The surface this binder covers is one face of the DUF3081 domain-containing protein from Shewanella colwelliana: an exposed strand, the loop after it and one side of the helix that follows. The sequence shown may be one domain of a longer protein.

Target sequence: METQIKFTKALLAYSRVTHCGEKTARGYQFNDVEVWADFDGYTCYMQSGGVTLTLLFHGKFLLEYDSRDKLKRFIRQLDKLAH

The binder is a nanobody, a single antibody domain that reaches its target mainly through three loops, CDR1, CDR2 and CDR3.

Starting binder sequence: QVQLVESGGGSVQAGGSLRLSCAASGNTFNIVVMGWFRQAPGKEREGVAALFELLGSTYYADSVKGRFTVSLDNAKNTVYLQMNSLKPEDTALYYCAAHDGGTIYGLDEERTYNYWGQGTQVTVSA

Here is the predicted structure of the unmutated complex.
């Protein structure tokens, strides 16, 4: 369904960090990517280099960043992790 | 800043095709997402299609899937909407929109987009 964001890449990257990463105070970290979830598990977060991806229900997302270069780097890291 | 100019609207019979264009000019180097919205008389504006190439993400409203295709020509800073198999319910004012920084709330969310064109009318007769 094209109205849902295709989160396959993001979900695979999140899963990779939880399985390959080291536990942190709030989640897991693999290389310079940290992931965590809200207490109830409905909202998942991925953060690296000043960029935050929030994964919401129904395939929605929120992506916070302050420069195009940081966003490009973040997206490349997602691609690598989901590979 | 950024100016968006739509073109390609017009009148067509049901089953026909149109191609909308949206040229971006000005400080376009930070544009990351471009998309199309439409507003039919008496209805709220709705997202139609959008493209975020860096993430490999597209959005299409369920009502246009398989019939509409969004694409981008980076060399011309121009986004296109190819509309095939048009129906009378596709009649609307079509707006181009662009996002160049801050927060992306979703490709179908109006608040994602910082810049808007003035719109181009598409009219599909039965």
């Amino acid at each position: 369904m094209e109205t849902q964001i295709k989160f396959t890449k993001a979900l695979l990257a999140y899963s990779r960090v939880t399985h390959c990463g080291e536990k942190t105070a709030r989640g897991y970290q693999f290389n310079d990517v940290e992931v965590w979830a809200d207490f109830d598990g409905y909202t998942c977060y991925m953060q690296s280099g000043g960029v935050t991806l929030t994964l919401l229900f129904h395939g929605k997302f929120l992506l916070e960043y302050d420069s195009r270069d940081k966003l490009k780097r973040f997206i490349r890291q997602l691609d690598k992790l989901a590979h | 800043q950024v100016q968006l100019v739509e073109s390609g609207g017009g009148s067509v019979q049901a089953g026909g095709s149109l191609r909308l264009s949206c040229a971006a000019s000005g400080n376009t180097f930070n544009i990351v997402v471009m998309g199309w919205f439409r507003q039919a008389p008496g209805k709220e504006r709705e997202g139609v299609a959008a493209l975020f190439e860096l993430l490999g993400s597209t959005y299409y409203a369920d009502s246009v899937k398989g019939r509409f295709t969004v694409s981008l020509d980076n060399a011309k800073n121009t986004v296109y909407l190819q509309m095939n198999s048009l129906k009378p319910e596709d009649t609307a004012l079509y707006y181009c929109a662009a996002h160049d920084g801050g927060t992306i709330y979703g490709l179908d969310e109006e608040r994602t987009y910082n810049y808007w064109g003035q719109g181009t009318q598409v009219t599909v007769s039965a």

Residues are counted sequentially along each chain, not by an antibody scheme. Everything here, structures and binding effects alike, is computed; nothing has been measured.

In the starting model, CDR3 lies along the target's strand. The binder's Ile104 packs against the target's Phe61, Leu63 and Tyr65, and pairs backbone to backbone with Leu63. Binder Gly102 pairs the same way with Tyr65, and His99 hydrogen-bonds to Tyr65. Thr103 and Tyr105 pack on Leu62, Thr103 also on Glu64. From CDR2, Phe52 packs on the target's Leu63, Leu71 and Ile75, Leu54 on Lys72, and Leu55 on Ile75. In CDR1, the backbone of Ile31 hydrogen-bonds to Arg68. Framework Lys65 packs on Met1 and Glu2.

Each step modifies the best design so far, called the parent. Changes are carried forward only when a step says they become the new parent.

## Step 1: N30D/H99T/I104L/G106R

What happens when one CDR1 residue and three CDR3 residues change together?

Prediction: the four-way variant binds much worse, and the parent stays. In the parent, His99 and Ile104 hold Tyr65 and the strand, while Asn30 and Gly106 only graze Arg68 and Phe61. The model finds no reliable placement for the variant, so its new contacts are unknown, and the blame cannot be divided among the four.

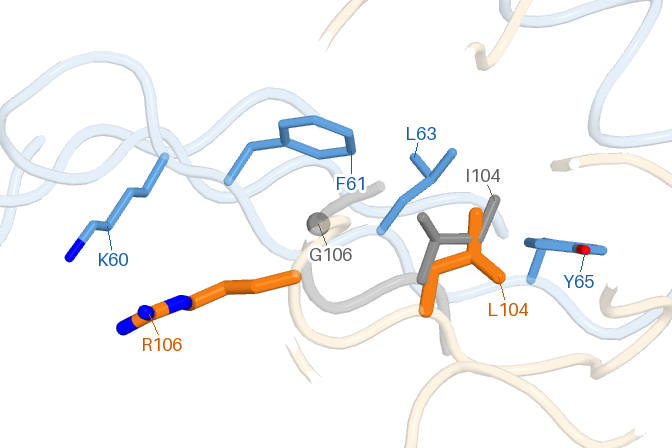
Close-up of I104L and G106R, with old side chains gray, new ones orange, and the target's Lys60, Phe61, Leu63 and Tyr65 blue. Here and below, any dashes link polar atoms that lie close in one sampled model; the text goes by what most predictions agree on, which may be fewer bonds.

## Step 2: F29Y

Phe29 sits in CDR1. What does adding a hydroxyl to its ring do?

Prediction: computed binding is essentially unchanged, and the parent is kept. Phe29 only grazes the target's Arg68; Tyr29 packs against it and hydrogen-bonds to Asp69. The polar hydroxyl plausibly suits that charged neighbor, but the whole pose also shifts, and the contacts do not show why the new bond brings no gain.

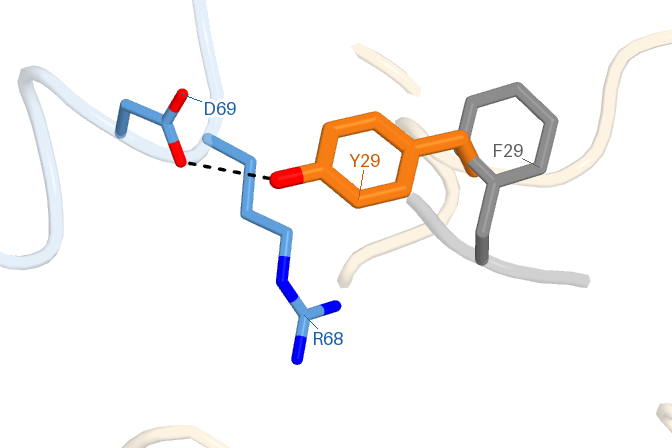
Close-up of F29Y beside the target's Arg68 and Asp69.

## Step 3: I104G

How does the complex respond when the CDR3 residue Ile104 loses its whole side chain?

Prediction: the change strongly destabilizes the complex, so the parent remains. Ile104 packs on the target's Phe61, Leu63 and Tyr65 while its backbone pairs with Leu63. With glycine, no dependable pose emerges. A likely reason is that glycine has no side chain to fill this apolar patch.

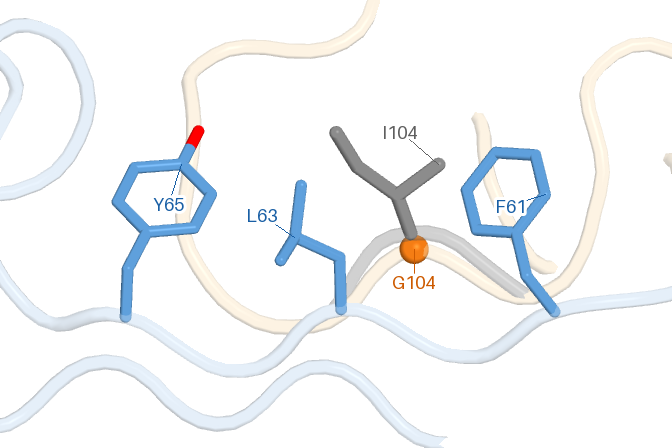
Close-up of I104G, laid onto the earlier design's pose, near the target's Phe61, Leu63 and Tyr65.

## Step 4: F29Q/V32Y/I104V/D108E

Two CDR1 changes join two in CDR3. Is this set more or less likely to bind?

Prediction: far less likely, by the model, and the parent is unchanged. Ile104 is the main contact among the four; Phe29 and Val32 touch the target lightly, and Asp108 has no lasting contact. The variant's placement is too uncertain to read, so the loss belongs to the set and not to any single member.

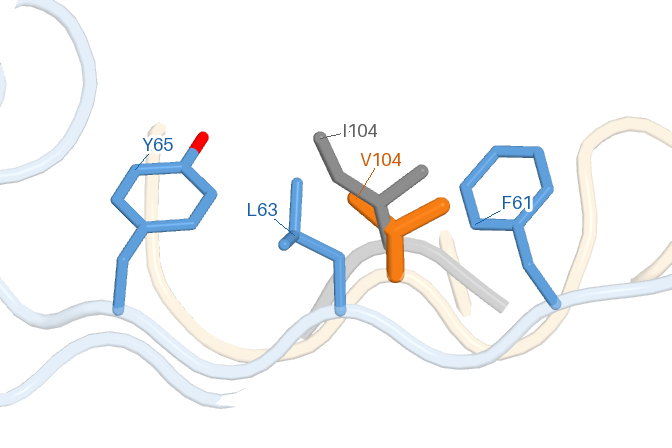
Close-up of I104V near the target's Phe61, Leu63 and Tyr65.

## Step 5: Y59Q

Tyr59 lies in CDR2. Can glutamine take its place?

Prediction: this variant binds worse, and the parent stays in place. Tyr59 makes only slight contact with the target's Glu2, and the model gives no trustworthy pose for Gln59. So light a contact does not explain the loss.

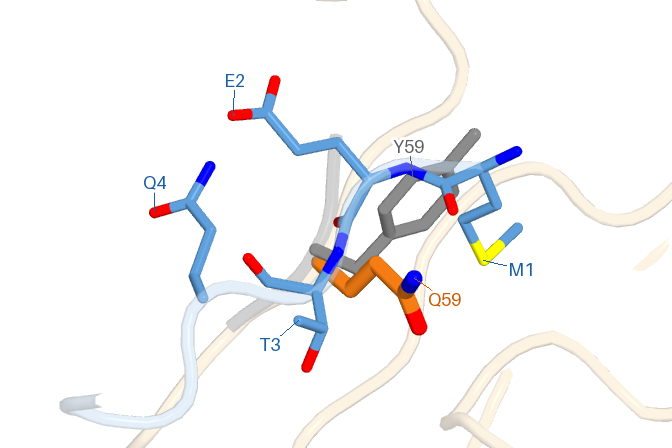
Close-up of Y59Q near the target's Met1, Glu2, Thr3 and Gln4.

## Step 6: V33A/M34A/H99K/D100G

Two CDR1 residues are trimmed to alanine while two neighbors in CDR3 change. What is the combined effect?

Prediction: computed binding goes down sharply, leaving the parent as it was. His99 hydrogen-bonds to the target's Tyr65, and Asp100 brushes the same residue. Val33 and Met34 have no steady contact with the target, so any effect of theirs would be indirect. The variant has no reliable pose, and the four effects cannot be separated.

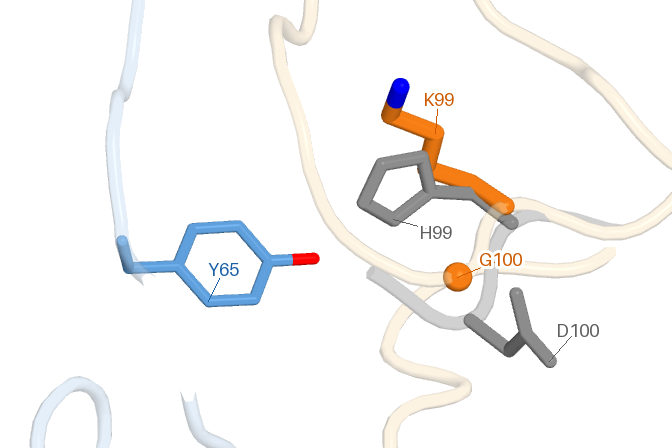
Close-up of H99K and D100G beside the target's Tyr65.

## Step 7: I31Y

Does a large aromatic ring at CDR1 position 31 alter binding?

Prediction: hardly at all; the variant scores level with the parent, which is retained. Ile31 reaches the target's Arg68 through a backbone hydrogen bond, and Tyr31 keeps it. Since that bond does not use the side chain, it makes sense that the swap is tolerated.

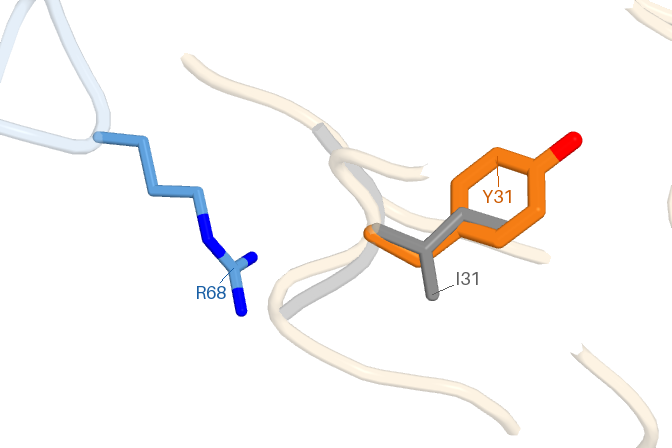
Close-up of I31Y near the target's Arg68.

## Step 8: I104A

What if position 104 in CDR3 keeps only a methyl group?

Prediction: a large loss, and the parent holds. The isoleucine packs on the target's Phe61, Leu63 and Tyr65; for alanine, the model offers no confident placement. Alanine is apolar but small, so it probably leaves much of this surface unfilled.

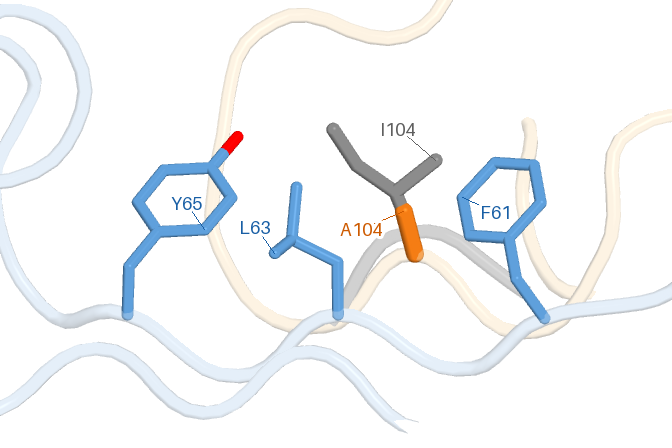
Close-up of I104A near the target's Phe61, Leu63 and Tyr65.

## Step 9: Y59N

Asparagine now replaces Tyr59 in CDR2. Is that change felt?

Prediction: it makes no real difference, and the parent stays. The faint touch on the target's Glu2 disappears, apparently at no cost. Asparagine and glutamine are chemically close, yet Y59Q is predicted to bind worse, and the contacts do not explain the contrast.

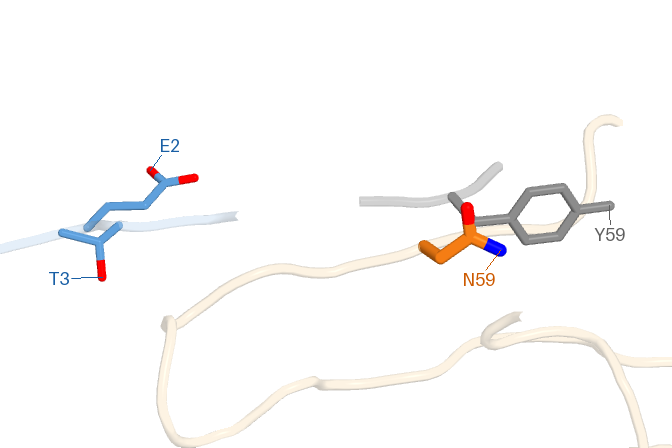
Close-up of Y59N near the target's Glu2 and Thr3.

## Step 10: L107K

Leu107 stands near the end of the CDR3 contact region. What does a positive charge do there?

Prediction: it destabilizes the complex strongly, so the parent is kept. Leu107 only skims the target's Phe61, and no clear pose is found for Lys107. One plausible reason is that a charged side chain suits the neighborhood of an apolar ring poorly.

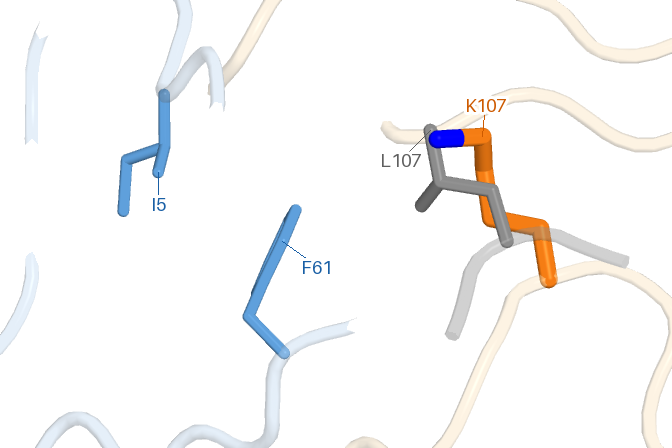
Close-up of L107K near the target's Ile5 and Phe61.

## Step 11: I104R

Could a long, charged side chain serve at position 104 of CDR3?

Prediction: binding becomes much worse, and the parent does not change. Isoleucine's packing on the target's Phe61, Leu63 and Tyr65 has no confirmed replacement, because the arginine variant cannot be placed with confidence. Positive charge against a largely apolar patch is the likely problem.

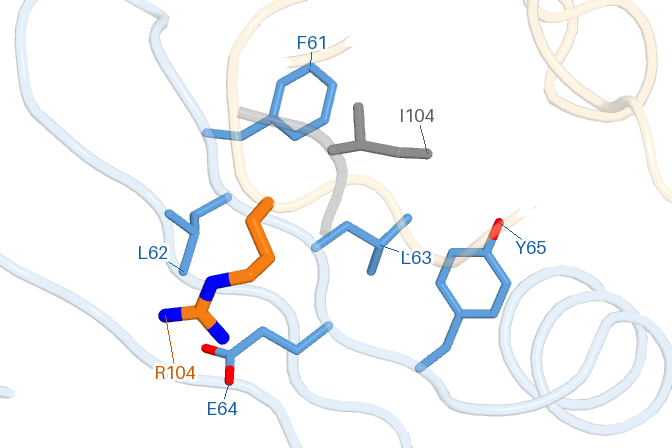
Close-up of I104R, laid onto the earlier design's pose, near the target's Phe61, Leu62, Leu63, Glu64 and Tyr65.

## Step 12: F52V

Phe52 is a CDR2 residue. Is a smaller apolar side chain enough?

Prediction: the model expects weaker binding, and the parent remains. Phe52 packs on the target's Leu63, Leu71 and Ile75, linking strand and helix. Val52 yields no settled pose. Valine is greasy too, so the loss of size may be what matters.

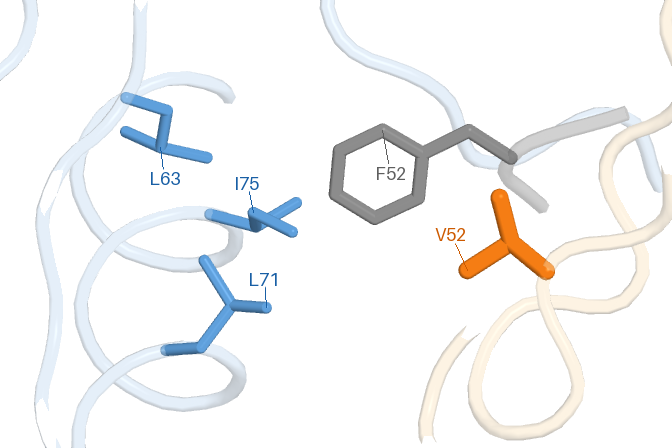
Close-up of F52V near the target's Leu63, Leu71 and Ile75.

## Step 13: N30S/L54A/I104V/L107F

One change in CDR1, one in CDR2 and two in CDR3 arrive together. Where does that leave the complex?

Prediction: strongly destabilized, with the parent still standing. Ile104 grips the strand and Leu54 packs on the target's Lys72, while Asn30 and Leu107 touch Arg68 and Phe61 lightly. No reliable interface is modelled afterward, and nothing here isolates the cause.

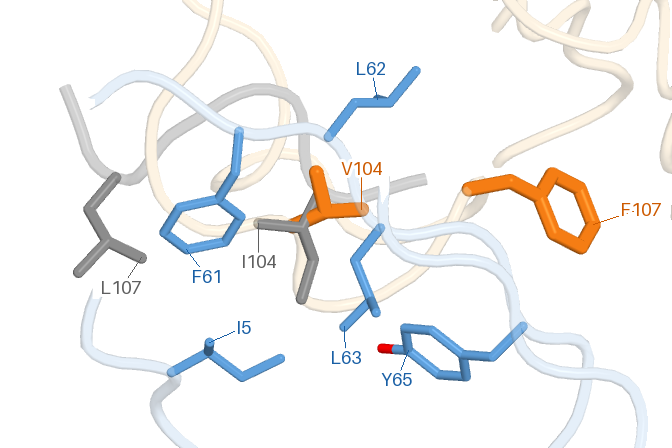
Close-up of I104V and L107F near the target's Ile5, Phe61, Leu62, Leu63 and Tyr65.

## Step 14: F29M/G101S/I104V/D108N

This set puts methionine in CDR1 and makes three changes in CDR3. Does binding move?

Prediction: no meaningful change, so the parent is retained. Val104 still packs on the target's Phe61 and pairs with Leu63 through the backbone, but no longer packs on Leu63 or Tyr65. Met29 and Ser101 keep their predecessors' light touches on Arg68 and Tyr65, and Asn108 makes no steady contact. The backbone bonds from Ile31 to Arg68 and Gly102 to Tyr65 vanish; why this costs nothing is not evident.

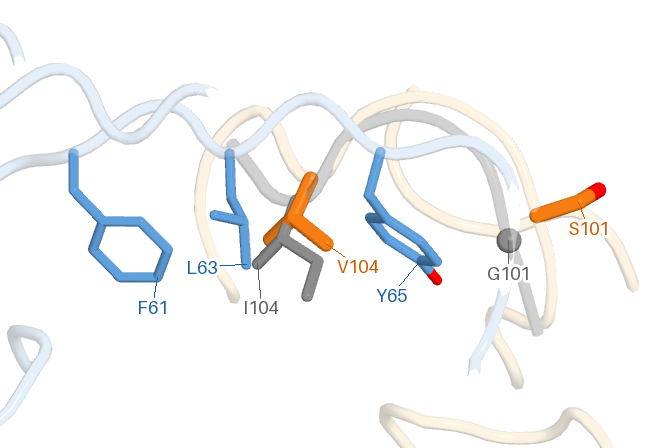
Close-up of I104V and G101S near the target's Phe61, Leu63 and Tyr65.

## Step 15: F52M/T103S/I104T/Y105W

One CDR2 residue and three consecutive CDR3 residues are replaced. What does the model expect?

Prediction: much poorer binding, and no new parent. All four positions touch the target: Phe52 on Leu63, Leu71 and Ile75; Thr103 on Leu62 and Glu64; Ile104 on Phe61, Leu63 and Tyr65; Tyr105 on Leu62. The variant has no dependable pose, and the individual costs stay hidden.

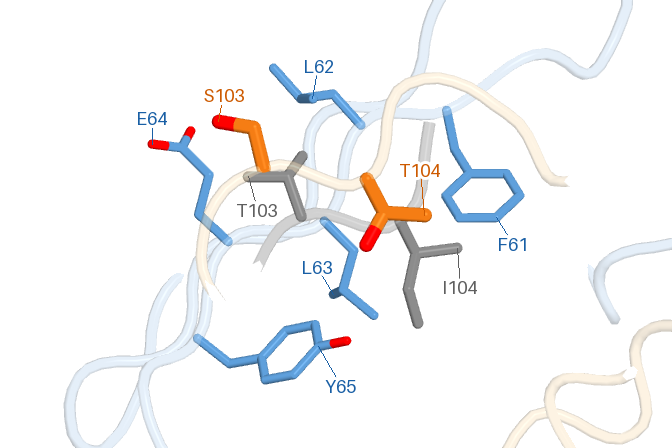
Close-up of I104T and T103S near the target's Phe61, Leu62, Leu63, Glu64 and Tyr65.

## Step 16: F52I

Isoleucine is larger than valine. Can it stand in for Phe52 in CDR2?

Prediction: this too is a loss, and the parent stays. The ring's packing on the target's Leu63, Leu71 and Ile75 is not replaced by any contact the model trusts. As with valine, the missing aromatic bulk is a reasonable suspect.

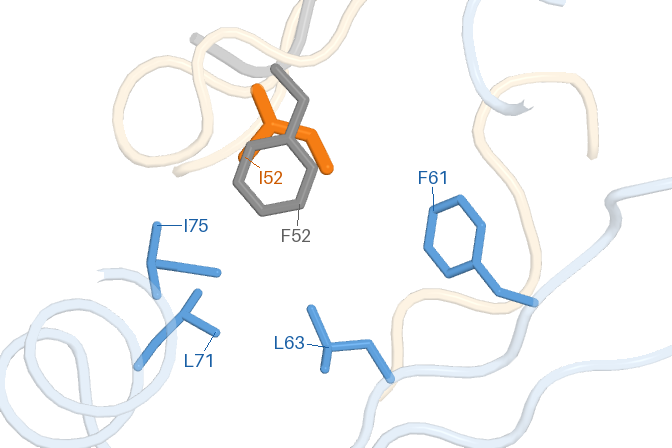
Close-up of F52I near the target's Phe61, Leu63, Leu71 and Ile75.

## Step 17: L54R

Leu54, in CDR2, faces the target's helix. What if it becomes arginine?

Prediction: the variant is far less likely to bind, by the model, and the parent is untouched. Leu54 packs along the target's Lys72, and Arg54 has no confident placement. Two positive charges brought close together would repel, which may account for the loss.

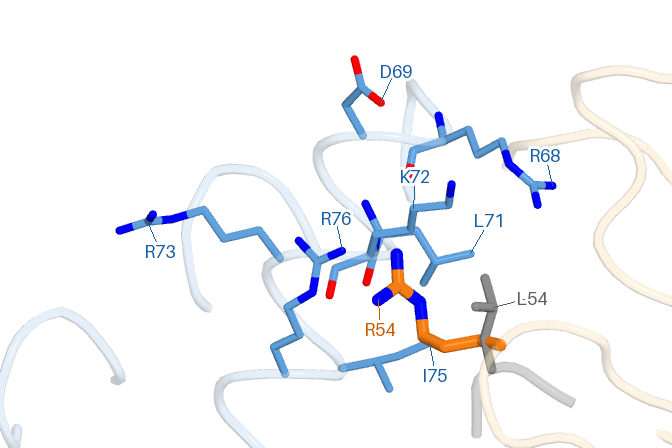
Close-up of L54R, laid onto the earlier design's pose, near the target's Arg68, Asp69, Leu71, Lys72, Arg73, Ile75 and Arg76.

## Step 18: F29Y/F52S/T58H/I104V

One CDR1 change, two in CDR2 and one in CDR3 are combined. How does the set compare with the parent?

Prediction: it binds better, and all four changes become the new parent. Tyr29 packs on and hydrogen-bonds to the target's Asp69. Val104 keeps the backbone pairing with Leu63 and the packing on Phe61 and Leu63, though not on Tyr65. Ser52 gives up Phe52's contacts, while His58 lightly touches Glu2, Thr3 and Gln4. Elsewhere, the side chain of Asn30 bonds to Arg68's backbone, Val32 packs on Tyr65, and Leu55 on Leu63. These new contacts may offset what Phe52 gave, but the gain belongs to the set.

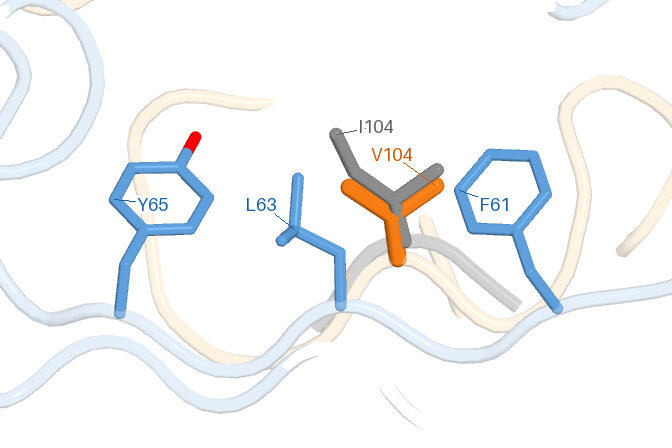
Close-up of I104V near the target's Phe61, Leu63 and Tyr65.

## Step 19: H99L

In the new parent, CDR3 residue His99 becomes leucine. Does binding rise or fall?

Prediction: it rises, and H99L joins the parent. His99 both packs on and hydrogen-bonds to the target's Tyr65. Leu99 still packs there, and its backbone now supplies a hydrogen bond. The backbones of Asn30 and Gly101 also bond to Tyr65, and Asn30 packs on Ser67, while Leu55 lets go of Leu71. An apolar side chain against an aromatic ring is a plausible fit.

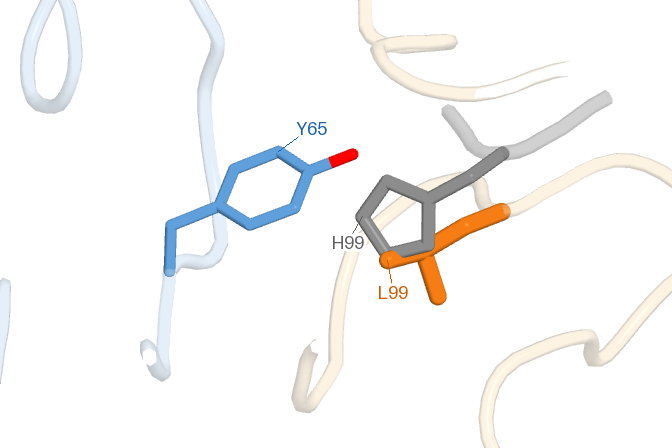
Close-up of H99L beside the target's Tyr65.

## What this target wants from a binder

The last parent is the overall best. It carries F29Y, F52S, T58H, H99L and I104V, and is predicted to bind much better than the starting design.

Final binder sequence: QVQLVESGGGSVQAGGSLRLSCAASGNTYNIVVMGWFRQAPGKEREGVAALSELLGSHYYADSVKGRFTVSLDNAKNTVYLQMNSLKPEDTALYYCAALDGGTVYGLDEERTYNYWGQGTQVTVSA

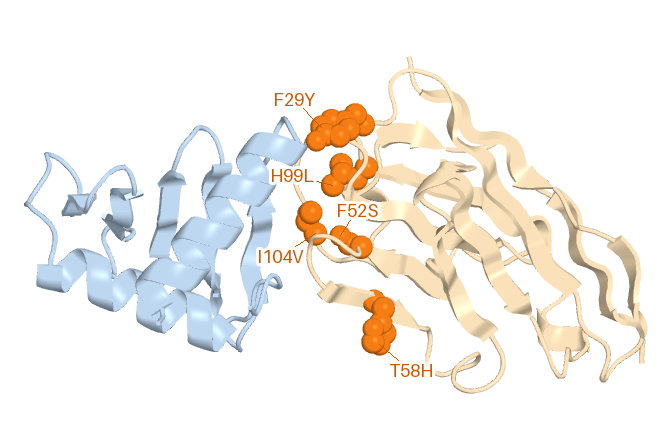
The whole final complex, target pale blue and binder pale orange, with the side chains that differ from the start as orange spheres.

The predictions favor a CDR3 that runs along the target's strand, with backbone bonds from Gly101 and Gly102 to Tyr65 and from position 104 to Leu63. Position 104 favors a branched apolar side chain. Glycine, alanine and arginine each cause a large predicted loss there on their own; valine's results vary with its companions, though it serves in the best design. At 99, leucine against Tyr65 is the clearest single improvement. Leu107 is best not made lysine, and Tyr105 still packs on Leu62 in the final model.

In CDR2, Leu54 packs on the target's Leu71, Lys72 and Ile75, and an apolar residue is favored over arginine. Position 52 is less settled: valine and isoleucine each weaken computed binding in the starting design, yet serine is part of a set that improves it. Position 59 tolerates asparagine but not glutamine, for no visible reason.

In CDR1, Tyr29 can bond to Asp69, though that change alone brings no gain. Asn30 bonds to Arg68 and Tyr65, and Val32 packs on Tyr65 and Leu71. Position 31 accepts tyrosine.

Overall, the model favors apolar side chains of adequate size against the strand and helix, and polar ones where Asp69 or exposed backbone can answer them. What it advises against is added positive charge at 54, 104 and 107, and a side chain cut to almost nothing at 104.